# Designing a nanobody against a Bacillota S4 domain protein

The target is an RNA-binding S4 domain-containing protein from Bacillota. The binder is a nanobody, a single antibody domain with three variable loops, CDR1 to CDR3.

Target sequence: MKREIAEITTEFIQLDQLLKWLGITETGGQARFLVDEGRVTVNGVVVYERRKKIVPGDLVCVDAQEYLVVKQISDAGL

Starting nanobody: EVQLVESGGGLVQPGGSLRLSCAASGSLDNIIRQAWYRQAPGKGRELVAGITSSGYIMYADSVKGRFTISRDNAKNTLYLQMNSLRPEDTAVYYCAFGGRDSGTGLRYQYWGQGTLVTVSS

Folding the sequences together gives this model.
Amino acid sequence: MKREIAEITTEFIQLDQLLKWLGITETGGQARFLVDEGRVTVNGVVVYERRKKIVPGDLVCVDAQEYLVVKQISDAGL
Amino acid sequence: EVQLVESGGGLVQPGGSLRLSCAASGSLDNIIRQAWYRQAPGKGRELVAGITSSGYIMYADSVKGRFTISRDNAKNTLYLQMNSLRPEDTAVYYCAFGGRDSGTGLRYQYWGQGTLVTVSS
């Protein structure tokens, strides 16, 4: 299991901004390419919408790496 | 390995300002994210502000508009400008750097020892 915790400070983040926040991409063009190739899933479903709203509790997977999105935490309890 | 040293903490009156610095040494080749965390007495550590290698910035709601994260890549130094300080900002502030790490689940692998900020009249 290779799950990371991805903290956000807001009620949601757009998928392309999340990819930047995670350091997976550096540009919107890179995010577009990654998403268009079907390499991103949200809760097990492939997503092609770059600006999809990602909320706390969503599990985002990019290639083999899982990211559990949480709203800002003090403890690693998720 | 990366070593981080914070500085700039101290005692300040409410409404005052401080600038924290985090000097990094060692190999930064794999560093893709940098952040400031804080921990108040009896509480967990919380994210204050983060910045990525692409320049994406995120702030905690409680500091938005008052704190500014920035970096100087030539000096390998991360900064936190803290304005309009309040007693609830009292905490030990830590800088943290993270690289790509698909195996651990941790976003940050390197932490400083912390610098104490006390906001009190």

The site on the target includes a helical stretch bearing Gln17, Lys20, Trp21 and Leu22, the following loop from Gly23 to Glu26, and nearby strand and loop residues such as Glu4, Ile8, Thr9 and Tyr67. Numbering is sequential along each chain and follows no antibody scheme. All structures and binding effects here are computed predictions, not laboratory measurements.

## R33Y and Y59S

The binder's Arg33, in CDR1, hydrogen-bonds to the backbone of target Leu22, while the backbone of Tyr59, in CDR2, bonds to target Thr9. With R33Y and Y59S, the predicted grip loosens. The variant cannot be placed reliably. Tyrosine may be a poor replacement for arginine's flexible hydrogen-bond donor, but the two substitutions cannot be separated.

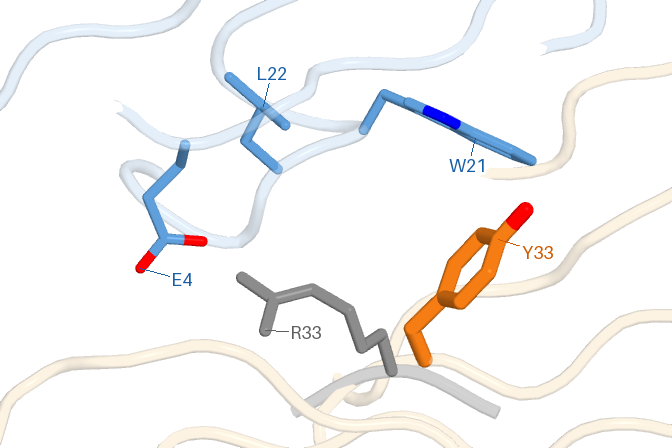
R33Y near target Glu4, Trp21 and Leu22, with the old side chain gray, the new one orange and target residues blue. Only one of the repeated predictions is pictured each time, with dashes for its possible hydrogen bonds; the text goes by what most predictions agree on, which may be fewer bonds.

## S54V

Ser54 in CDR2 rests against target Glu26. The binder bearing S54V is predicted to engage the target less tightly than the starting design, and its position is uncertain. A small hydroxyl probably suits this acidic neighbor better than a branched hydrocarbon does.

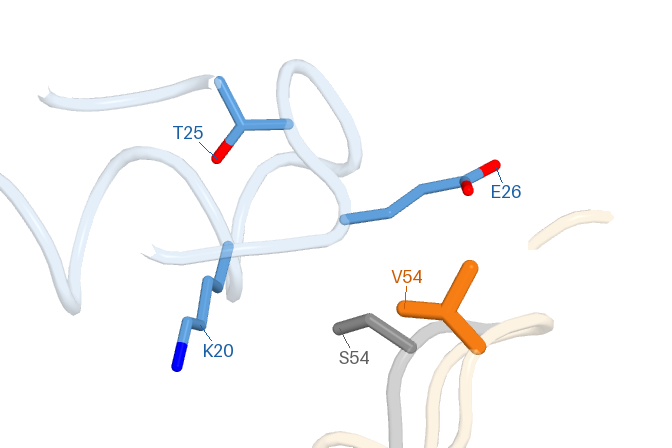
S54V beside target Lys20, Thr25 and Glu26.

## I32F and R100N

Both binder residues meet target Gly23: Ile32 in CDR1 lies against it, and Arg100 in CDR3 hydrogen-bonds to its backbone. Carrying I32F and R100N, the binder is impaired in predicted binding. No dependable model emerges. Phenylalanine may be too bulky, or asparagine too short.

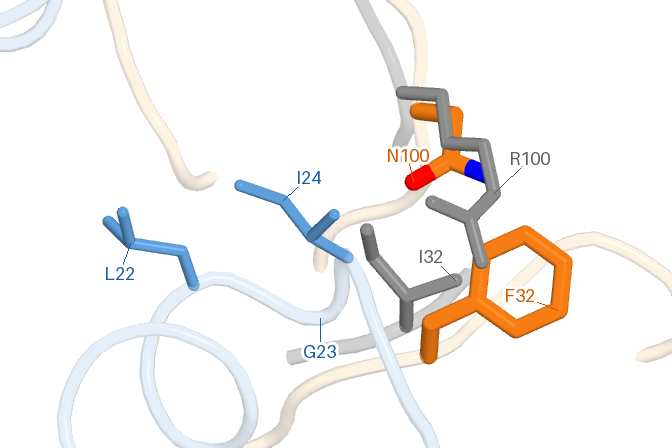
I32F and R100N around target Leu22, Gly23 and Ile24.

## R107F

Arg107 in CDR3 hydrogen-bonds to the backbone of target Trp21. For R107F, predicted binding goes up, making this the best design so far.

Phe107 nestles against target Ile5, Ala6, Trp21 and Leu22, a nonpolar patch that plausibly prefers a ring to a charge. Binder Arg33 now lies against Trp21 and takes over bonding to its backbone. Framework Leu47 gains contact with target Thr9 but loses a backbone bond to target Gln72.

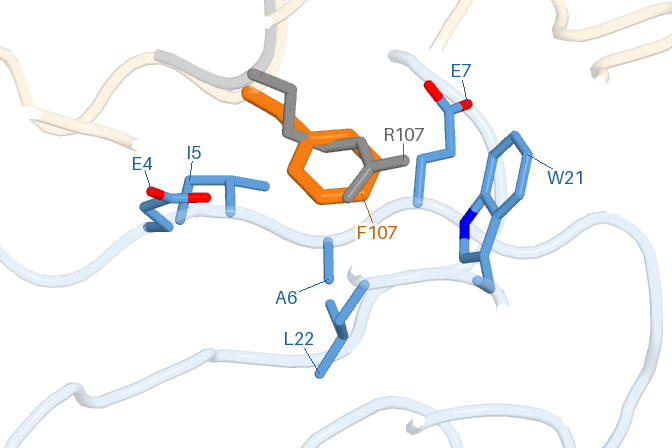
R107F among target Glu4, Ile5, Ala6, Glu7, Trp21 and Leu22.

## T52Q

Thr52 in CDR2 sits against target Trp21. The T52Q variant is predicted to bind far more loosely than the best design so far. Its placement is unresolved, but a longer polar side chain may not fit where compact threonine meets the indole ring.

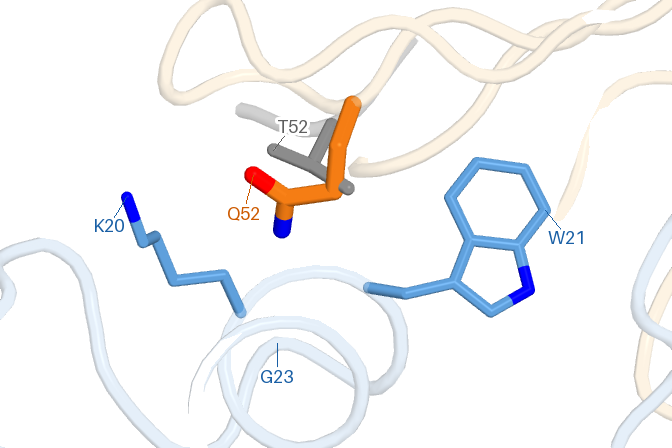
T52Q near target Lys20, Trp21 and Gly23.

## G105W

Gly105 in CDR3 only grazes target Lys2, Arg3, Glu4 and Ile5. When G105W is modelled, the complex is strongly destabilized, with no trustworthy arrangement. Tryptophan could crowd the target, or the loop may need a backbone shape that glycine adopts easily.

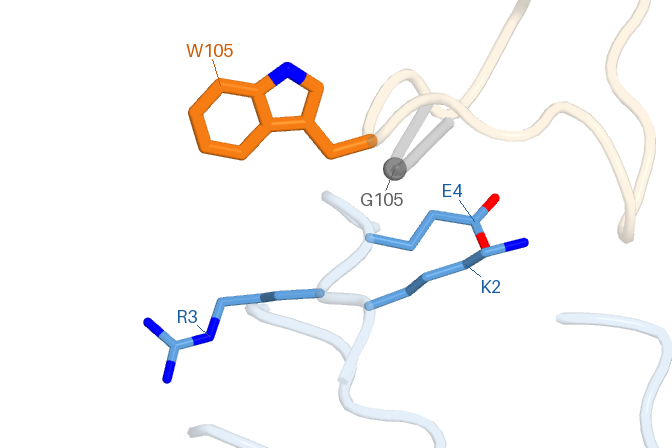
G105W beside target Lys2, Arg3 and Glu4.

## Y56F and F107Y

Tyr56 in CDR2 lies across target Gln17, Lys20 and Trp21, and Phe107 covers the patch from Ile5 to Leu22. Y56F removes a hydroxyl from one ring and F107Y adds one to the other. The predicted grip is thereby greatly loosened. Without a reliable structure, contacts cannot explain this result, and neither substitution can be singled out.

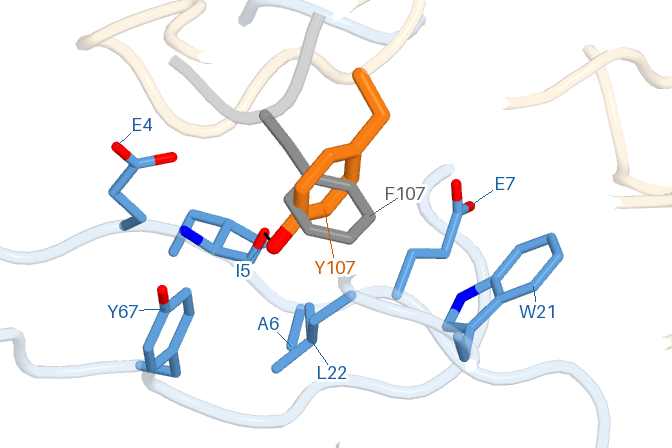
F107Y among target Glu4 to Glu7, Trp21, Leu22 and Tyr67.

## Q34K and Y56F

Gln34 in CDR1 has no lasting target contact, while Tyr56 touches target Gln17, Lys20 and Trp21. With Q34K and Y56F, the binder is expected to engage less tightly than the best design so far.

Phe56 keeps all three neighbors and Lys34 finds none, but binder Arg33 loses both its packing and its hydrogen bond with Trp21. A new charge next door might disturb Arg33, although Y56F could also contribute.

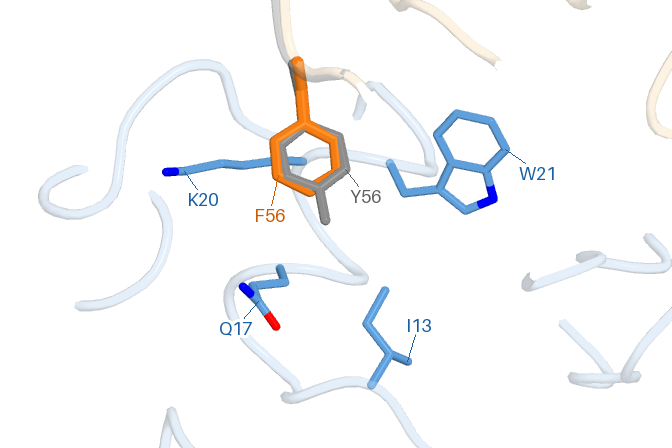
Y56F against target Ile13, Gln17, Lys20 and Trp21.

## R33V

Binder Arg33 leans on target Trp21 and hydrogen-bonds to the backbones of Trp21 and Leu22. Carrying R33V, the binder is severely impaired in predicted binding, and cannot be positioned with confidence. Arginine presumably supplies donors to exposed carbonyls at the end of the helix. Valine's side chain has none, and neither does it have the reach.

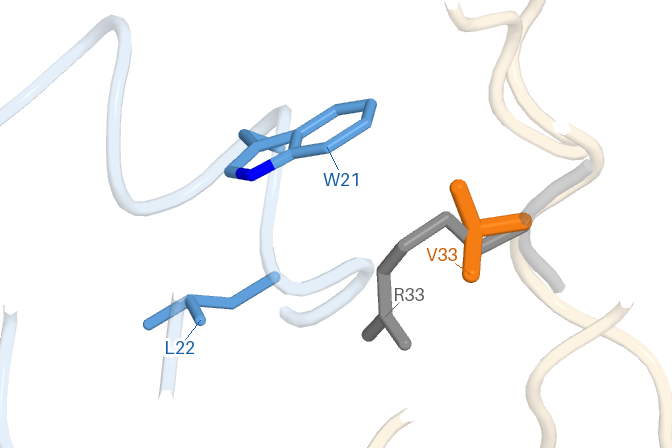
R33V laid onto the earlier design's pose, near target Trp21 and Leu22.

## R100H

Arg100 in CDR3 hydrogen-bonds to the backbone of target Gly23. For R100H, the computed call is that binding goes down.

His100 instead bonds to target Glu4 and touches Tyr67. Binder Thr104 and Gly105 gain backbone bonds to target Lys2 and Ile5, and framework Arg45 meets target Leu78. However, Arg33 loses its bond to Trp21. The new contacts apparently do not repay the losses at Gly23 and Trp21.

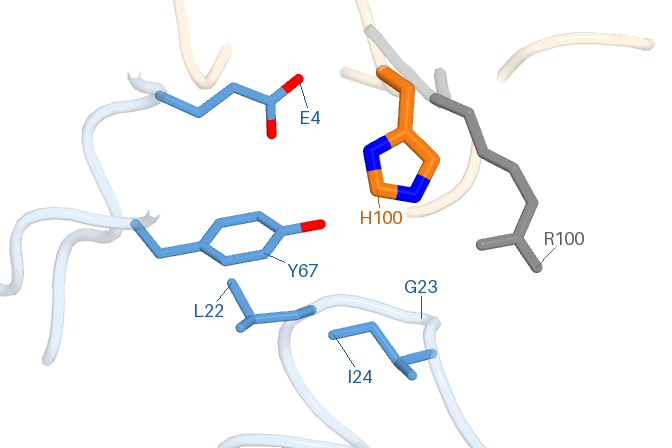
R100H near target Glu4, Leu22, Gly23, Ile24 and Tyr67.

## Y56R and Y59H

In CDR2, the ring of Tyr56 covers target Gln17, Lys20 and Trp21, and the backbone of Tyr59 bonds to target Thr9. With Y56R and Y59H, binding is expected to be much looser than in the best design so far. The geometry is uncertain. Histidine retains the backbone groups, making the lost ring at 56 the more obvious suspect, though the pair does not prove it.

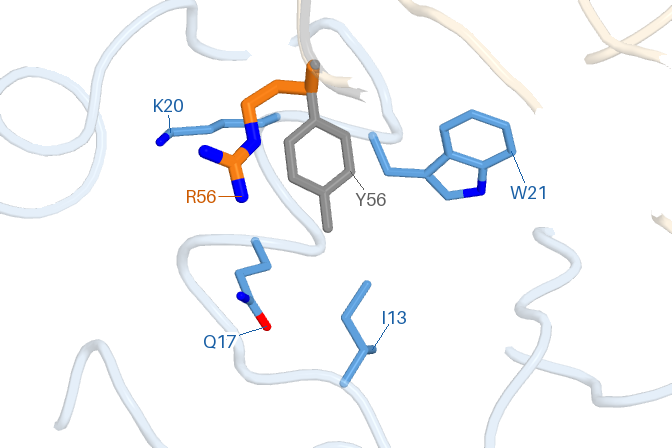
Y56R laid onto the earlier design's pose, beside target Ile13, Gln17, Lys20 and Trp21.

## M58N

Met58 in CDR2 contacts target Ile8, Thr9 and Trp21. Modelling M58N greatly destabilizes the complex and yields no convincing placement. Flexible, nonpolar methionine probably fills the space between these residues, which a shorter, water-loving amide would do poorly.

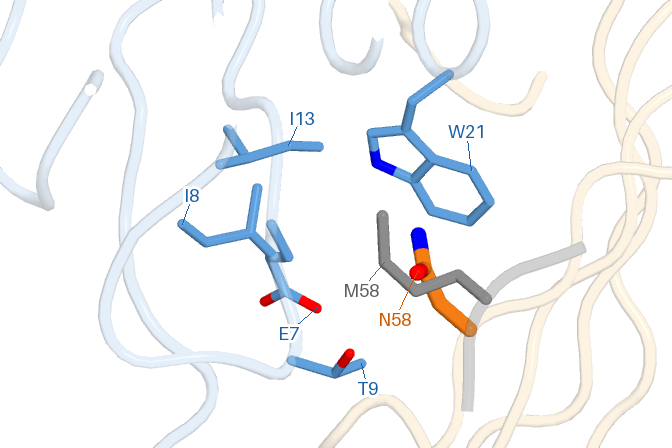
M58N among target Glu7, Ile8, Thr9, Ile13 and Trp21.

## Y56R

Here the binder is altered by Y56R alone, replacing the ring that meets target Gln17, Lys20 and Trp21. Its predicted grip is sharply loosened, and its position is again unclear. This substitution therefore does harm without Y59H. Arginine gives up aromatic packing and may also be repelled by Lys20.

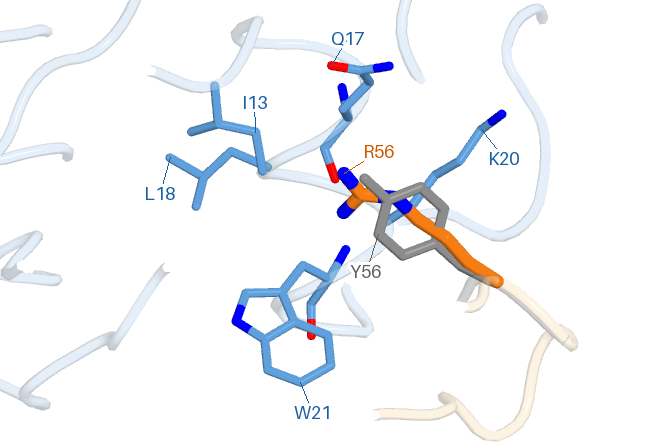
Y56R laid onto the earlier design's pose, near target Ile13, Gln17, Leu18, Lys20 and Trp21.

## Y56Q

Y56Q offers the same target neighbors, Gln17, Lys20 and Trp21, a neutral amide in place of tyrosine. This binder is predicted to engage far less tightly than the best design so far, with no settled structure. Charge repulsion cannot explain glutamine's result, so the missing ring is the likelier common cause.

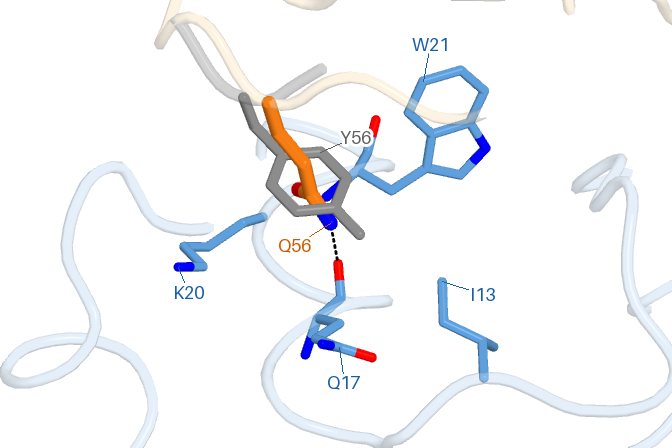
Y56Q beside target Ile13, Gln17, Lys20 and Trp21.

## Y56E and D101R

Tyr56 lies on the target helix at Gln17, Lys20 and Trp21, while Asp101 in CDR3 sits near the like-charged target Glu4. Carrying Y56E and D101R, the binder is greatly impaired in predicted binding. No credible complex shows whether the possible salt bridges to Lys20 and Glu4 form. The loss fits a need for a ring at 56, but leaves D101R's own effect unknown.

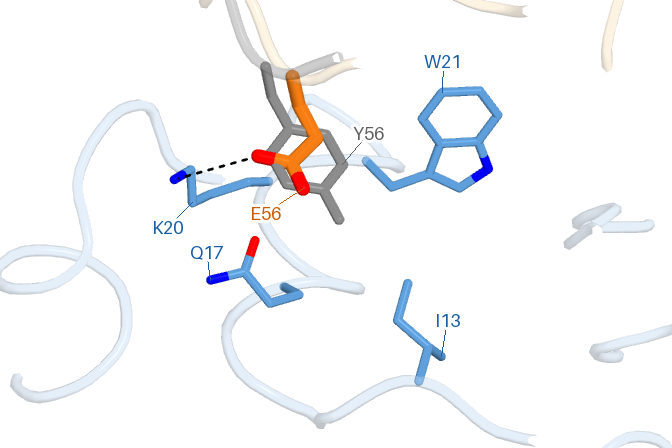
Y56E near target Ile13, Gln17, Lys20 and Trp21.

## Y56F and G98L

Tyr56 contacts target Gln17, Lys20 and Trp21, whereas Gly98 in CDR3 has no persistent target partner. For Y56F with G98L, predicted binding is up, and both substitutions enter the best design so far.

Phe56 keeps Gln17 and Trp21, and Leu98 makes no steady contact. Binder Ile32 and Leu106 gain target Leu22 and Lys2 respectively, while Arg33 loses its bond to Leu22. Phe107 leaves Ala6 and Trp21, and its backbone bonds to Glu4. These shifts suggest a repositioned CDR3, though this pair alone cannot assign the credit.

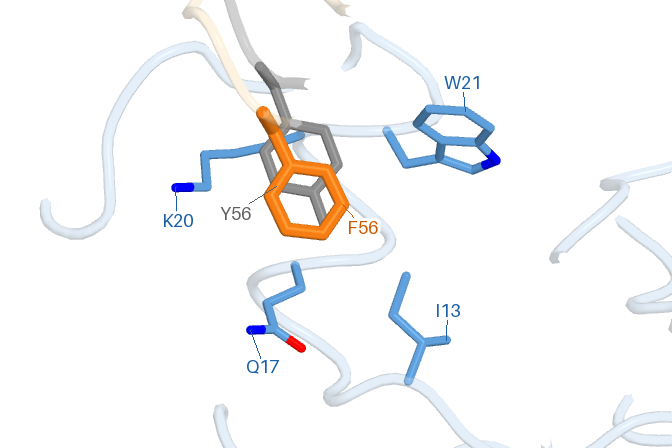
Y56F against target Ile13, Gln17, Lys20 and Trp21.

## F107Y

Binder Phe107 now touches target Glu4, Leu22 and Tyr67, with a backbone bond to Glu4. The F107Y variant is predicted to bind more tightly, and becomes the best design so far.

Tyr107 stays against Leu22 and Tyr67 and hydrogen-bonds to both, to Leu22 through the target's backbone. These bonds probably outweigh the lost Glu4 contacts and binder Leu106's departure from Lys2.

This design differs from the earlier, much poorer Y56F and F107Y variant only by G98L. Leucine therefore matters here, perhaps by shaping CDR3 so that the tyrosine's hydroxyl can find partners.

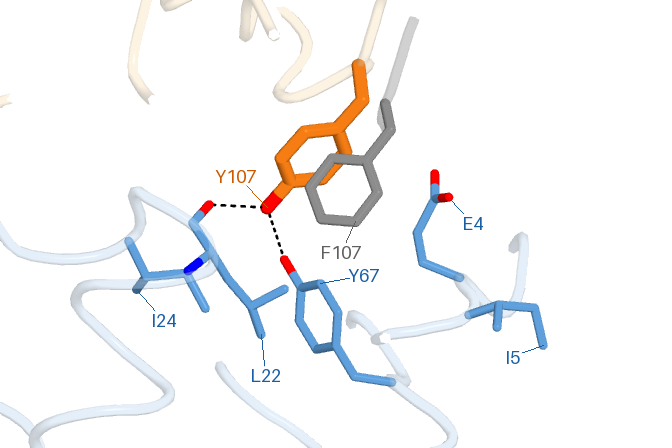
F107Y among target Glu4, Ile5, Leu22, Ile24 and Tyr67.

## Y107E

Binder Tyr107 both touches and hydrogen-bonds to target Leu22 and Tyr67. When Y107E is modelled, the complex is destabilized. Glu107 loses those contacts and sits near target Glu4, where repulsion is likely. Binder Arg100 gains bonds to the backbones of Leu22 and Gly23, apparently too little to compensate.

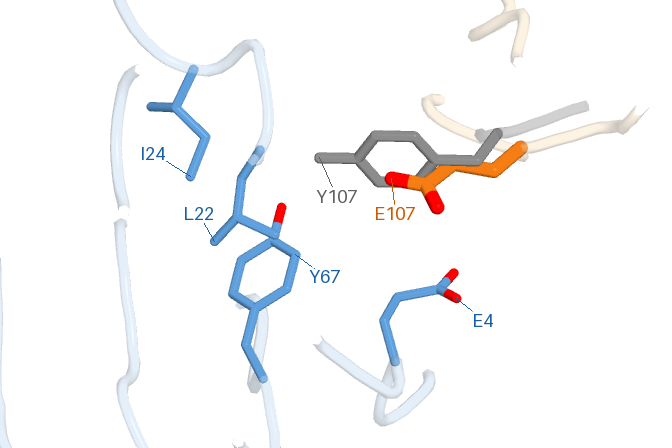
Y107E near target Glu4, Leu22, Ile24 and Tyr67.

## The resulting design

The best design overall carries Y56F, G98L and R107Y, the last reached by way of phenylalanine. It is predicted to bind far better than the starting nanobody, with moderate confidence in the modelled interface.

Final nanobody: EVQLVESGGGLVQPGGSLRLSCAASGSLDNIIRQAWYRQAPGKGRELVAGITSSGFIMYADSVKGRFTISRDNAKNTLYLQMNSLRPEDTAVYYCAFLGRDSGTGLYYQYWGQGTLVTVSS

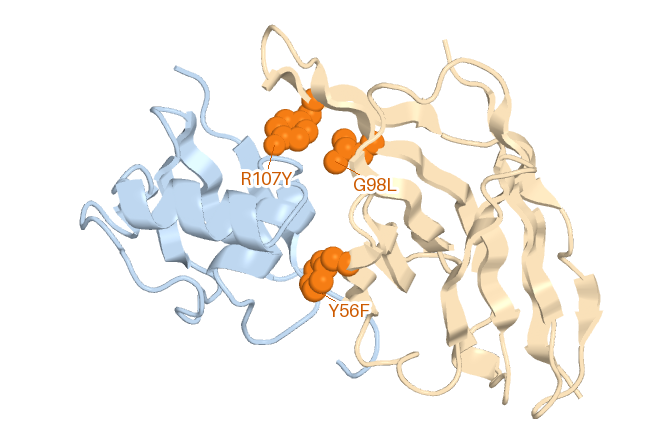
The whole final complex, with the target pale blue, the binder pale orange and side chains that differ from the start as orange spheres.

## What this target wants from a binder

The predictions favor surrounding target Trp21, as binder Arg33, Leu47, Thr52, Phe56 and Met58 do. They favor compact threonine at 52, an aromatic ring at 56 and a nonpolar chain at 58 reaching target Ile8 and Thr9. At 33, arginine provides both packing and a hydrogen bond to the target's backbone.

In CDR3, they favor a ring at 107, particularly tyrosine against target Leu22 and Tyr67 when leucine occupies 98. They also favor keeping Arg100, Gly105 and, in CDR2, the small polar Ser54.

The predictions disfavor shortening Arg33, adding bulk at 52 or 105, replacing the ring at 56 or the methionine at 58 with a flexible polar side chain, and placing an acid at 107 near target Glu4. They also favor judging substitutions in context, since the same pair of rings at 56 and 107 fares very differently depending on a residue with no steady target contact.